Mutations in a nanobody designed against a Pseudomonadaceae acetyltransferase

The target is an acetyltransferase (GNAT) family protein from Pseudomonadaceae.

Target sequence: MTVVYRQAGLADLEVLTGFNAGLQRDQGSPQPLAEAALRQRLADWLSKGDYQAILAERDGRPVGYALYRLEDERIFLRHLYVVPGARRQGLGRAFYRHLQDEVWPAGWPVQLNVLAANSRGQAFWAAMGFETYCLTLRQAR

Starting nanobody, numbered sequentially rather than by an antibody scheme: QVQLVESGGGLVQAEGSLRLSCLVSGDISSIVLAGWYRQAPGKQREFVARIKLNGRITYADSVRGRFTISKDNSKKTLYLQMGSLQPEDTAVYYCRLVTRNTYWGQGTQVTVSS

Here is the predicted structure of the unmutated complex.
Amino acid sequence: MTVVYRQAGLADLEVLTGFNAGLQRDQGSPQPLAEAALRQRLADWLSKGDYQAILAERDGRPVGYALYRLEDERIFLRHLYVVPGARRQGLGRAFYRHLQDEVWPAGWPVQLNVLAANSRGQAFWAAMGFETYCLTLRQAR
Amino acid sequence: QVQLVESGGGLVQAEGSLRLSCLVSGDISSIVLAGWYRQAPGKQREFVARIKLNGRITYADSVRGRFTISKDNSKKTLYLQMGSLQPEDTAVYYCRLVTRNTYWGQGTQVTVSS
């Protein structure tokens, strides 16, 4: 089955919101947003043009999404999510390579954040060749 | 294949104005950003202004408030309106376009006399 990638917009907001909620659960977010807040943030990001979204589809059904921003000659990848049923088939790696090879300007560095609690995500990105750039630290008071 | 041709450079007196044009030929459907850079003799090429895919515009601090970048998609042309020109603005000005690849124009000379 061939995966097709397409630009996503406000018409896809419900699907993107559902995927964002899934991503939030999978990564173990310490301060999870309610679904309405996720939807509003996505709507704002897309309507202002701050972020670009790509949907991955298999047999006409969305199976994942990416959300990224073009910065000063750098890509910031905010979200990359694949539904659980498609993960063991290498779709996450294929999706990222699609972004590199077909979507993003050639040779631009890519930066992303991974939560400290998200060991699966950390292992995935390390296997993709990412190295730690910086750490965000917080003190509970 | 994308090609960029700058025009509109020349000699102008201080406090004067010039409008640079950059004519784009080829497929522009995948433009990620477009902008202007400049290089004075003996210096490194420096950023001047850019427009990103989302329409956001950024200027170098040295030109903010004096220069205006704009585009006309129907004419496939990028512009740089330069006002309040000073001798320090003397440089070769280059148009830059980024798609999957980066393209540069040949440059156009701007000379500001005191």

Every structure and every effect on binding reported here comes from computation, not from experiment.

Round 1 introduces I28V, K52E and N101L into the nanobody. K52, in CDR2, forms a salt bridge with target D72, while I28 in CDR1 and N101 in CDR3 make no lasting contact. The mutations probably improve binding, and the variant becomes the running best. E52 rests against target L70, and V28 and L101 remain unengaged. Binder R100 gains a hydrogen bond to the backbone of target Q100, and binder N54 shifts its packing from target G49 to Q52. Binder R50 loses its salt bridge to D72, and binder L33 loosens from target W108. The interface seems to resettle, though no single mutation can be credited.

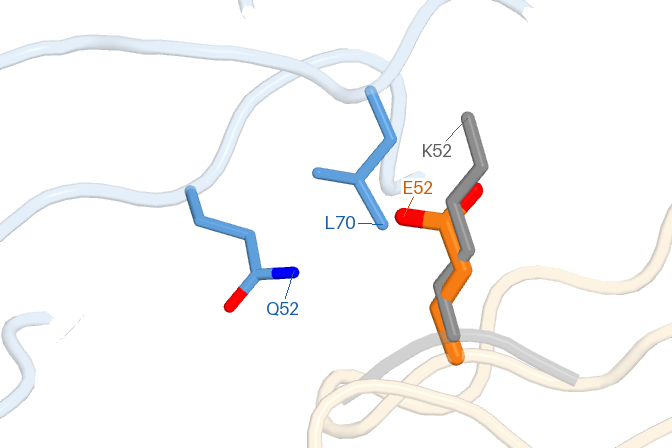
K52E beside target Q52 and L70, with the old binder overlaid on the new pose, the old side chain gray, the new one orange and target residues blue. Only one of the repeated predictions is pictured each time, with dashes for its possible hydrogen bonds; the discussion ignores those that don't recur across predictions.

Round 2 pairs V32A with R50W. V32, in CDR1, lies against target L70 and P105, and R50, in CDR2, hydrogen-bonds to the backbone of target D72. The pair severely compromises predicted affinity, and no reliable binding mode emerges. Alanine may cover too little of the hydrophobic patch, and a rigid indole may be unable to reproduce arginine's hydrogen bond.

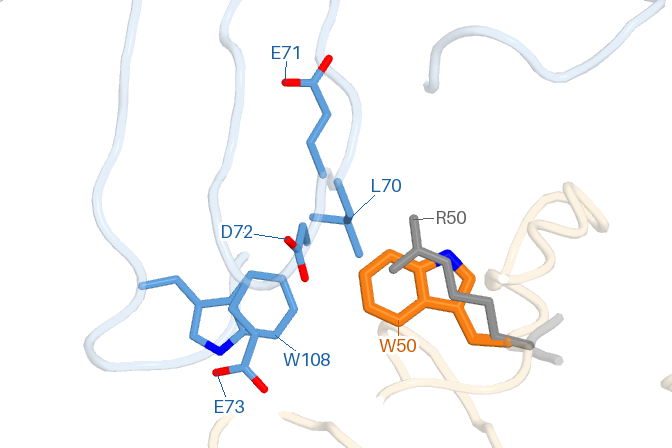
R50W near target L70, E71, D72, E73 and W108.

Round 3 combines R56K, T99R and R100L. R56, in CDR2, grazes target G49, D50, R69 and L70, and T99, in CDR3, grazes target P105. Its neighbor R100 hydrogen-bonds to the backbone of target Q100, D101 and W104, lies along D101 and E102, and pairs its own backbone with that of A106. The modelled complex appears far less stable than the running best, and its geometry is uncertain. R100 seems to cap the end of a target helix, where backbone carbonyls favor a positively charged donor, and leucine cannot play that part.

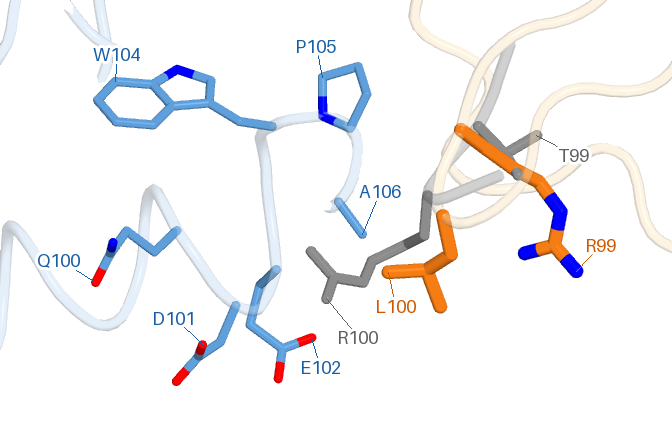
R100L and T99R near target Q100, D101, E102, W104, P105 and A106, with the variant overlaid on the earlier pose.

Round 4 tests S30L and R96V. S30, in CDR1, only brushes target E102, whereas R96, in CDR3, forms a salt bridge with target E73. The variant behaves as a badly compromised binder in the prediction and cannot be placed reliably. Valine has neither the charge nor the reach to engage E73, which may account for the loss.

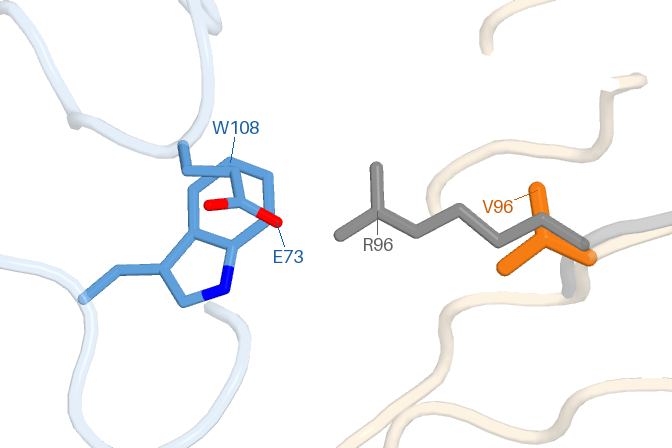
R96V near target E73 and W108.

Round 5 brings in V32T and T99F, replacing the valine that covers target L70 and P105 and the threonine at the edge of P105. The predicted consequence is a large loss of binding, with no dependable structure for the complex. Threonine keeps valine's shape but puts a hydroxyl against a nonpolar surface, and phenylalanine may be too bulky for position 99.

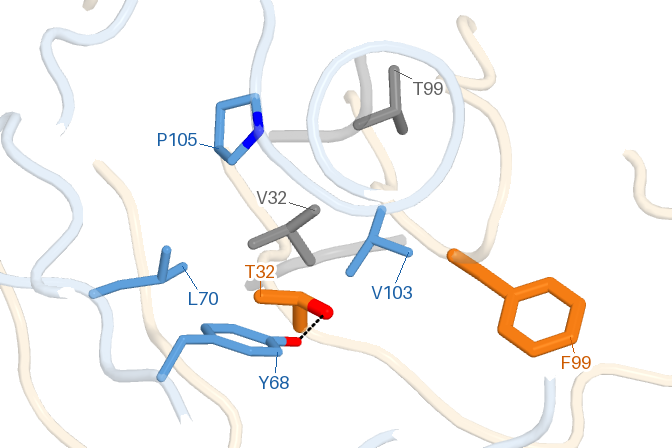
V32T and T99F near target Y68, L70, V103 and P105.

Round 6 introduces A34M and R56K. A34, in CDR1, has no stable contact, and R56 lightly touches target G49, D50, R69 and L70. The result is an improvement in predicted binding, and both mutations are carried forward. M34 stays clear of the target, K56 brushes only G49, and binder V32 loses its packing with target L70. These contacts do not explain the gain, but R56K alone now looks an unlikely cause of the loss in round 3.

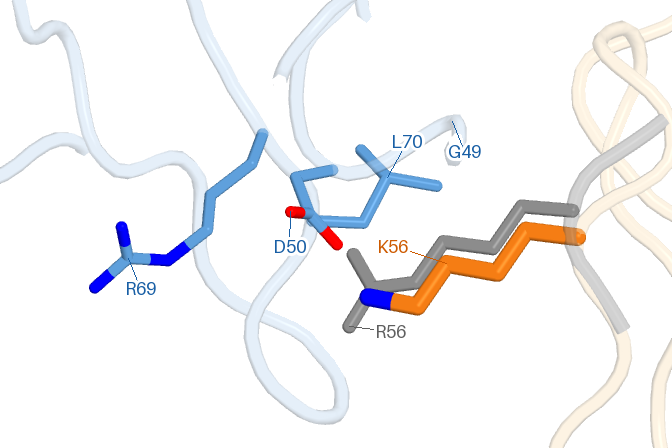
R56K near target G49, D50, R69 and L70.

Round 7 tests E52Q and T99S, where binder E52 rests on target L70 and T99 skims target P105. The mutations probably impair binding, and neither is kept. Both new residues preserve those contacts. Binder V32 regains L70, V98 reaches target W108 and K56 forms a salt bridge with target D50, but R50 loses its hydrogen bond to the backbone of target D72. That bond may matter more than the added contacts.

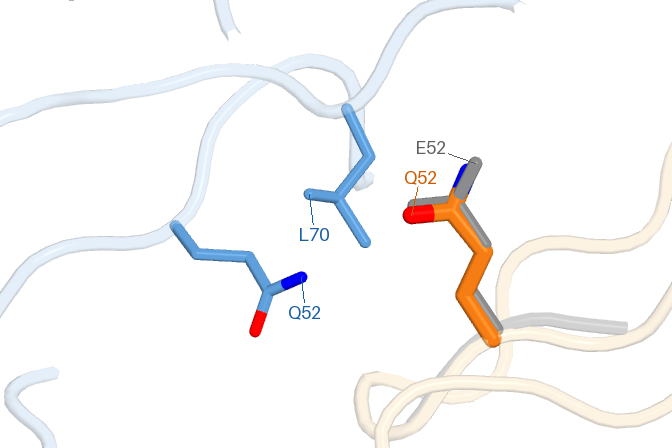
E52Q beside target Q52 and L70.

Round 8 combines R50H, E52L and R100T. The original residues supply, respectively, the bond to the target's D72 backbone, the contact with L70 and the cap on the helix end. The mutations sharply reduce predicted affinity and leave the binding mode unresolved. Histidine and threonine are probably too short to reach the backbone groups that the arginines engage, and any effect of leucine is obscured.

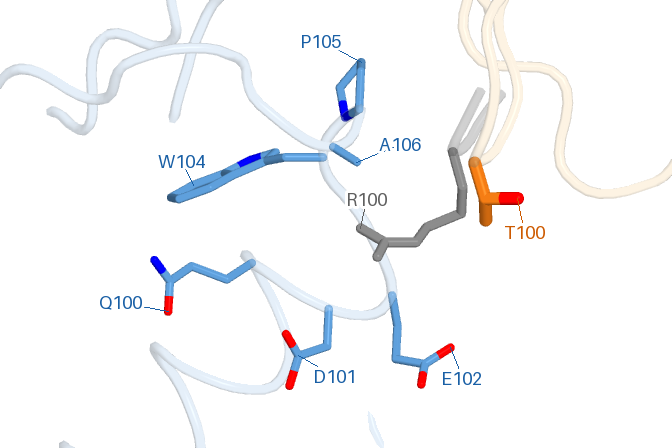
R100T near target Q100, D101, E102, W104, P105 and A106, with the variant overlaid on the earlier pose.

Round 9 pairs E52P with R100Q, again altering the residues that meet target L70 and the helix end. Carrying both, the computed complex appears much less stable than the running best and has no well-defined arrangement. Glutamine can donate hydrogen bonds but lacks arginine's charge and length, and proline may also distort CDR2.

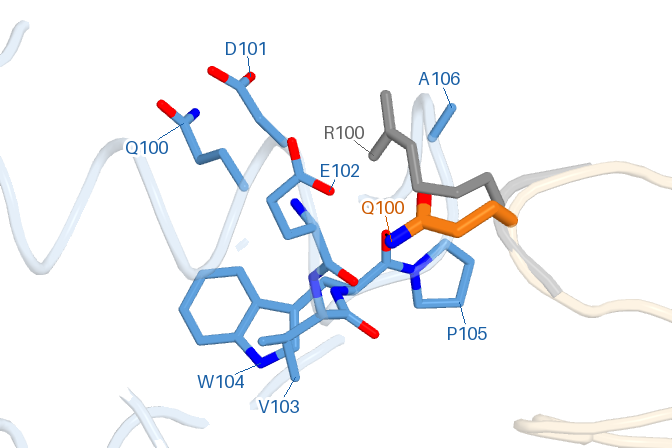
R100Q near target residues Q100 through A106.

Round 10 introduces L33I and L53F. L33, in CDR1, makes glancing contact with target L70 and W108, as does L53, in CDR2, with target Q7 and Q52. The variant is predicted to be a much poorer binder. Both new side chains nevertheless sit more closely against those same partners, and binder K56 forms a salt bridge with target D50. As in round 7, binder R50 loses its bond to the D72 backbone. Closer packing may displace that bond, although the contacts hardly explain so large a drop.

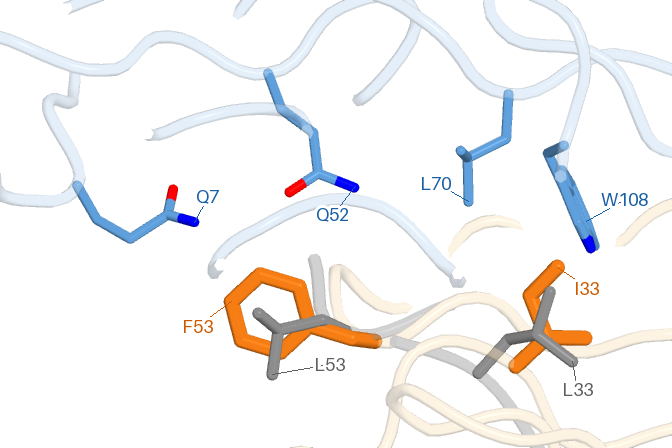
L33I and L53F beside target Q7, Q52, L70 and W108.

Round 11 combines R50G, E52G and V98L. R50 binds the target's D72 backbone, E52 meets L70, and V98, in CDR3, sits against target P105. The predicted effect on complex formation is a large loss, with no trustworthy placement of the nanobody. The glycines remove contacting side chains and may loosen CDR2, while leucine may crowd P105.

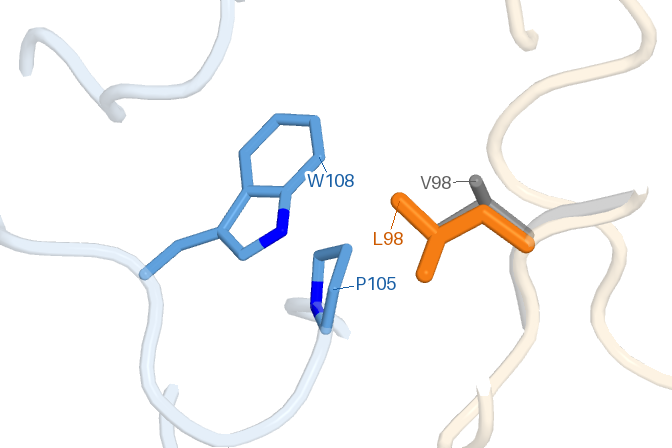
V98L near target P105 and W108, with the variant overlaid on the earlier pose.

Round 12 tests K56D and T99W, at positions that only skim target G49 and P105, respectively. A steep decline in predicted binding follows, and the docking becomes uncertain. Aspartate may be repelled by nearby target D50, and tryptophan, like phenylalanine earlier, may not fit at position 99.

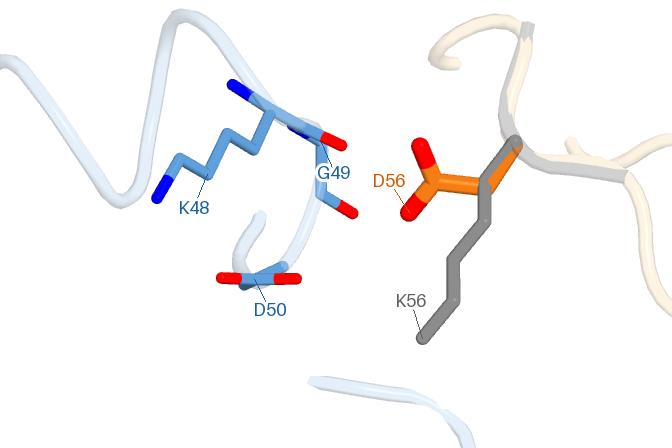
K56D near target K48, G49 and D50, with the variant overlaid on the earlier pose.

Round 13 introduces K56R and T102D. K56 brushes target G49, and binder T102, in CDR3, has no persistent contact. The mutations probably improve binding, and the variant becomes the running best. Binder D102 remains unengaged and V32 recovers its packing with target L70, while R56 lies close to the like-charged target R69. The contacts give no clear explanation. Since the opposite exchange also accompanies a gain in round 6, either basic residue seems acceptable at position 56.

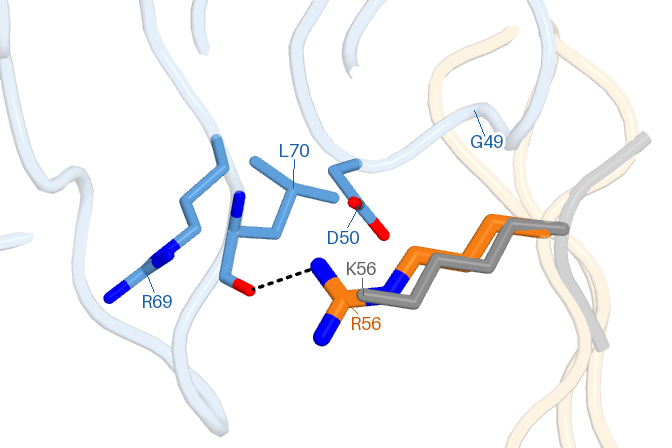
K56R near target G49, D50, R69 and L70.

Round 14 pairs L53Q with R100H. L53 lightly touches target Q7 and Q52, and R100 holds the target backbone at the helix end. The pair greatly weakens predicted affinity, and no credible binding mode is found. Histidine is short and mostly neutral, so the likeliest cause is again the loss of arginine's backbone bonds.

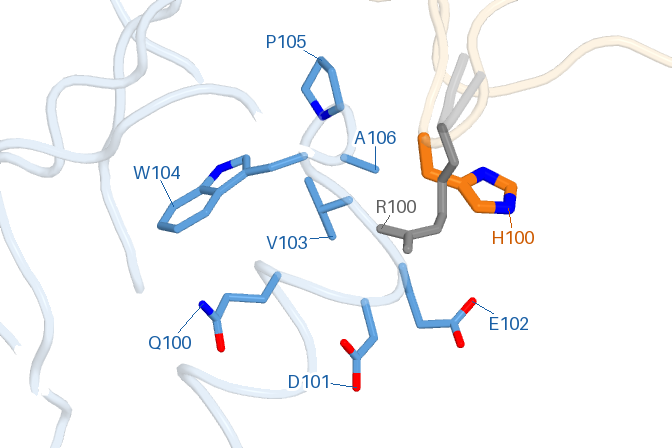
R100H near target residues Q100 through A106.

Round 15 combines R50I, E52D and R96K. R50 lies against target D72 and bonds to its backbone, E52 rests on L70, and R96 pairs with E73. The modelled complex appears far less stable than the running best, and its structure is unresolved. Isoleucine has no side-chain donor, aspartate has less reach than glutamate, and lysine keeps the charge but not arginine's geometry. Any of these could contribute.

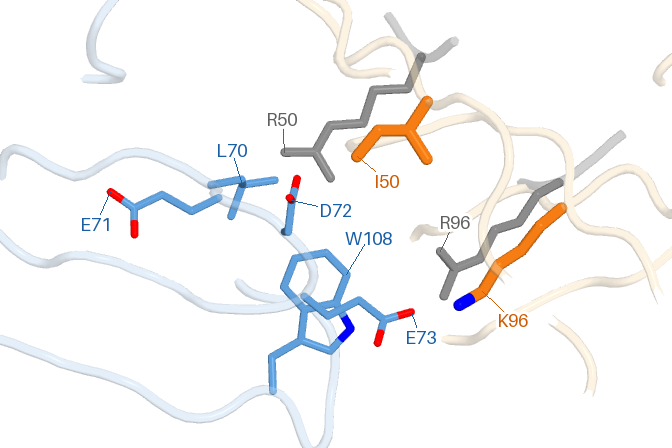
R50I and R96K near target L70, E71, D72, E73 and W108.

Round 16 tests L33T and R96I. L33 sits at the fringe of target L70 and W108, and R96 forms the salt bridge with E73. The variant is expected to bind far more weakly and has no settled position on the target. As with valine in round 4, a nonpolar residue at position 96 cannot pair with E73, a plausible source of the loss.

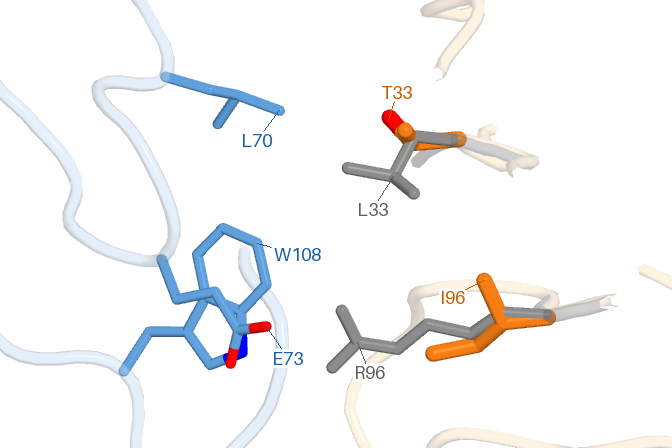
R96I and L33T near target L70, E73 and W108, with the variant overlaid on the earlier pose.

Round 17 introduces L53N, G55N and L101R. L53 grazes target Q7 and Q52, while binder G55 in CDR2 and L101 in CDR3 make no steady contact. The computed consequence is a gain in binding, and all three are kept. N53 hydrogen-bonds to target Q52, whereas N55 and R101 remain unengaged. A small amide plausibly suits this polar strand better than leucine does, although its contribution is not isolated.

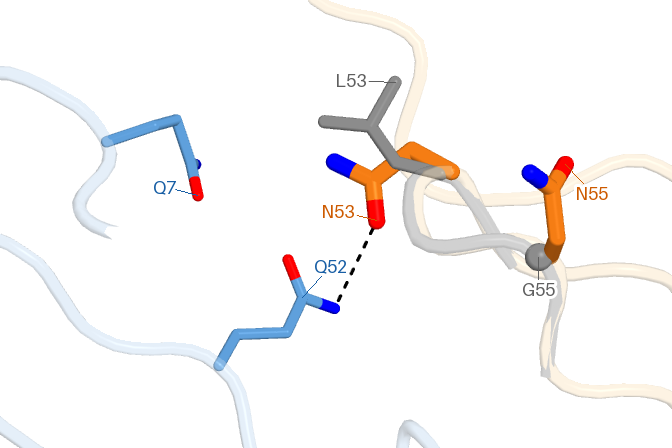
L53N and G55N near target Q7 and Q52.

The round 17 variant is the best design overall, with a confidently modelled interface and far better predicted binding than the start. It carries I28V, A34M, K52E, L53N, G55N, N101R and T102D, with position 56 restored to arginine.

Final sequence: QVQLVESGGGLVQAEGSLRLSCLVSGDVSSIVLMGWYRQAPGKQREFVARIENNNRITYADSVRGRFTISKDNSKKTLYLQMGSLQPEDTAVYYCRLVTRRDYWGQGTQVTVSS

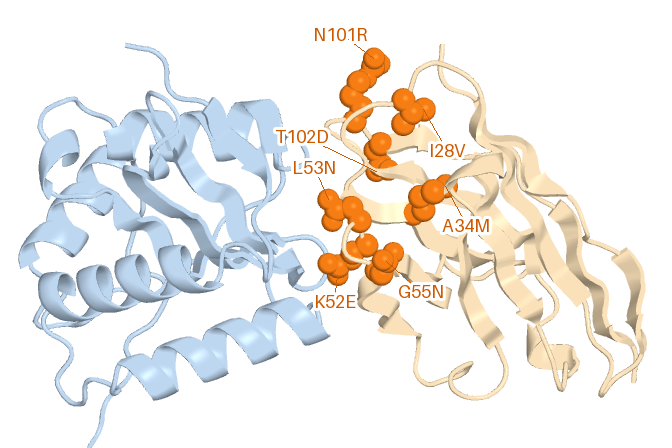
The final complex, with the target pale blue, the binder pale orange and side chains that differ from the start shown as orange spheres.

The predictions favor a binder that keeps arginine at positions 100, 96 and 50. R100 engages the target backbone at Q100, D101, W104 and A106, R96 pairs with target E73, and R50 bonds to the backbone of target D72. Every variant replacing one of them fares far worse, though always with other mutations present. Between these polar sites, target L70 and P105 appear to suit compact hydrophobic residues, supplied by binder V32 and V98, with E52 also resting on L70. Small amides at binder positions 53 and 54 suit target Q52 and the G49 backbone. Position 56 accepts lysine or arginine, the latter bonding to the L70 backbone in the final model.

The predictions argue against shorter or uncharged substitutes for the key arginines, smaller or polar residues at position 32, bulky side chains at 99 and an acid at 56. They also disfavor extra packing that comes at the cost of the bond between binder R50 and target D72.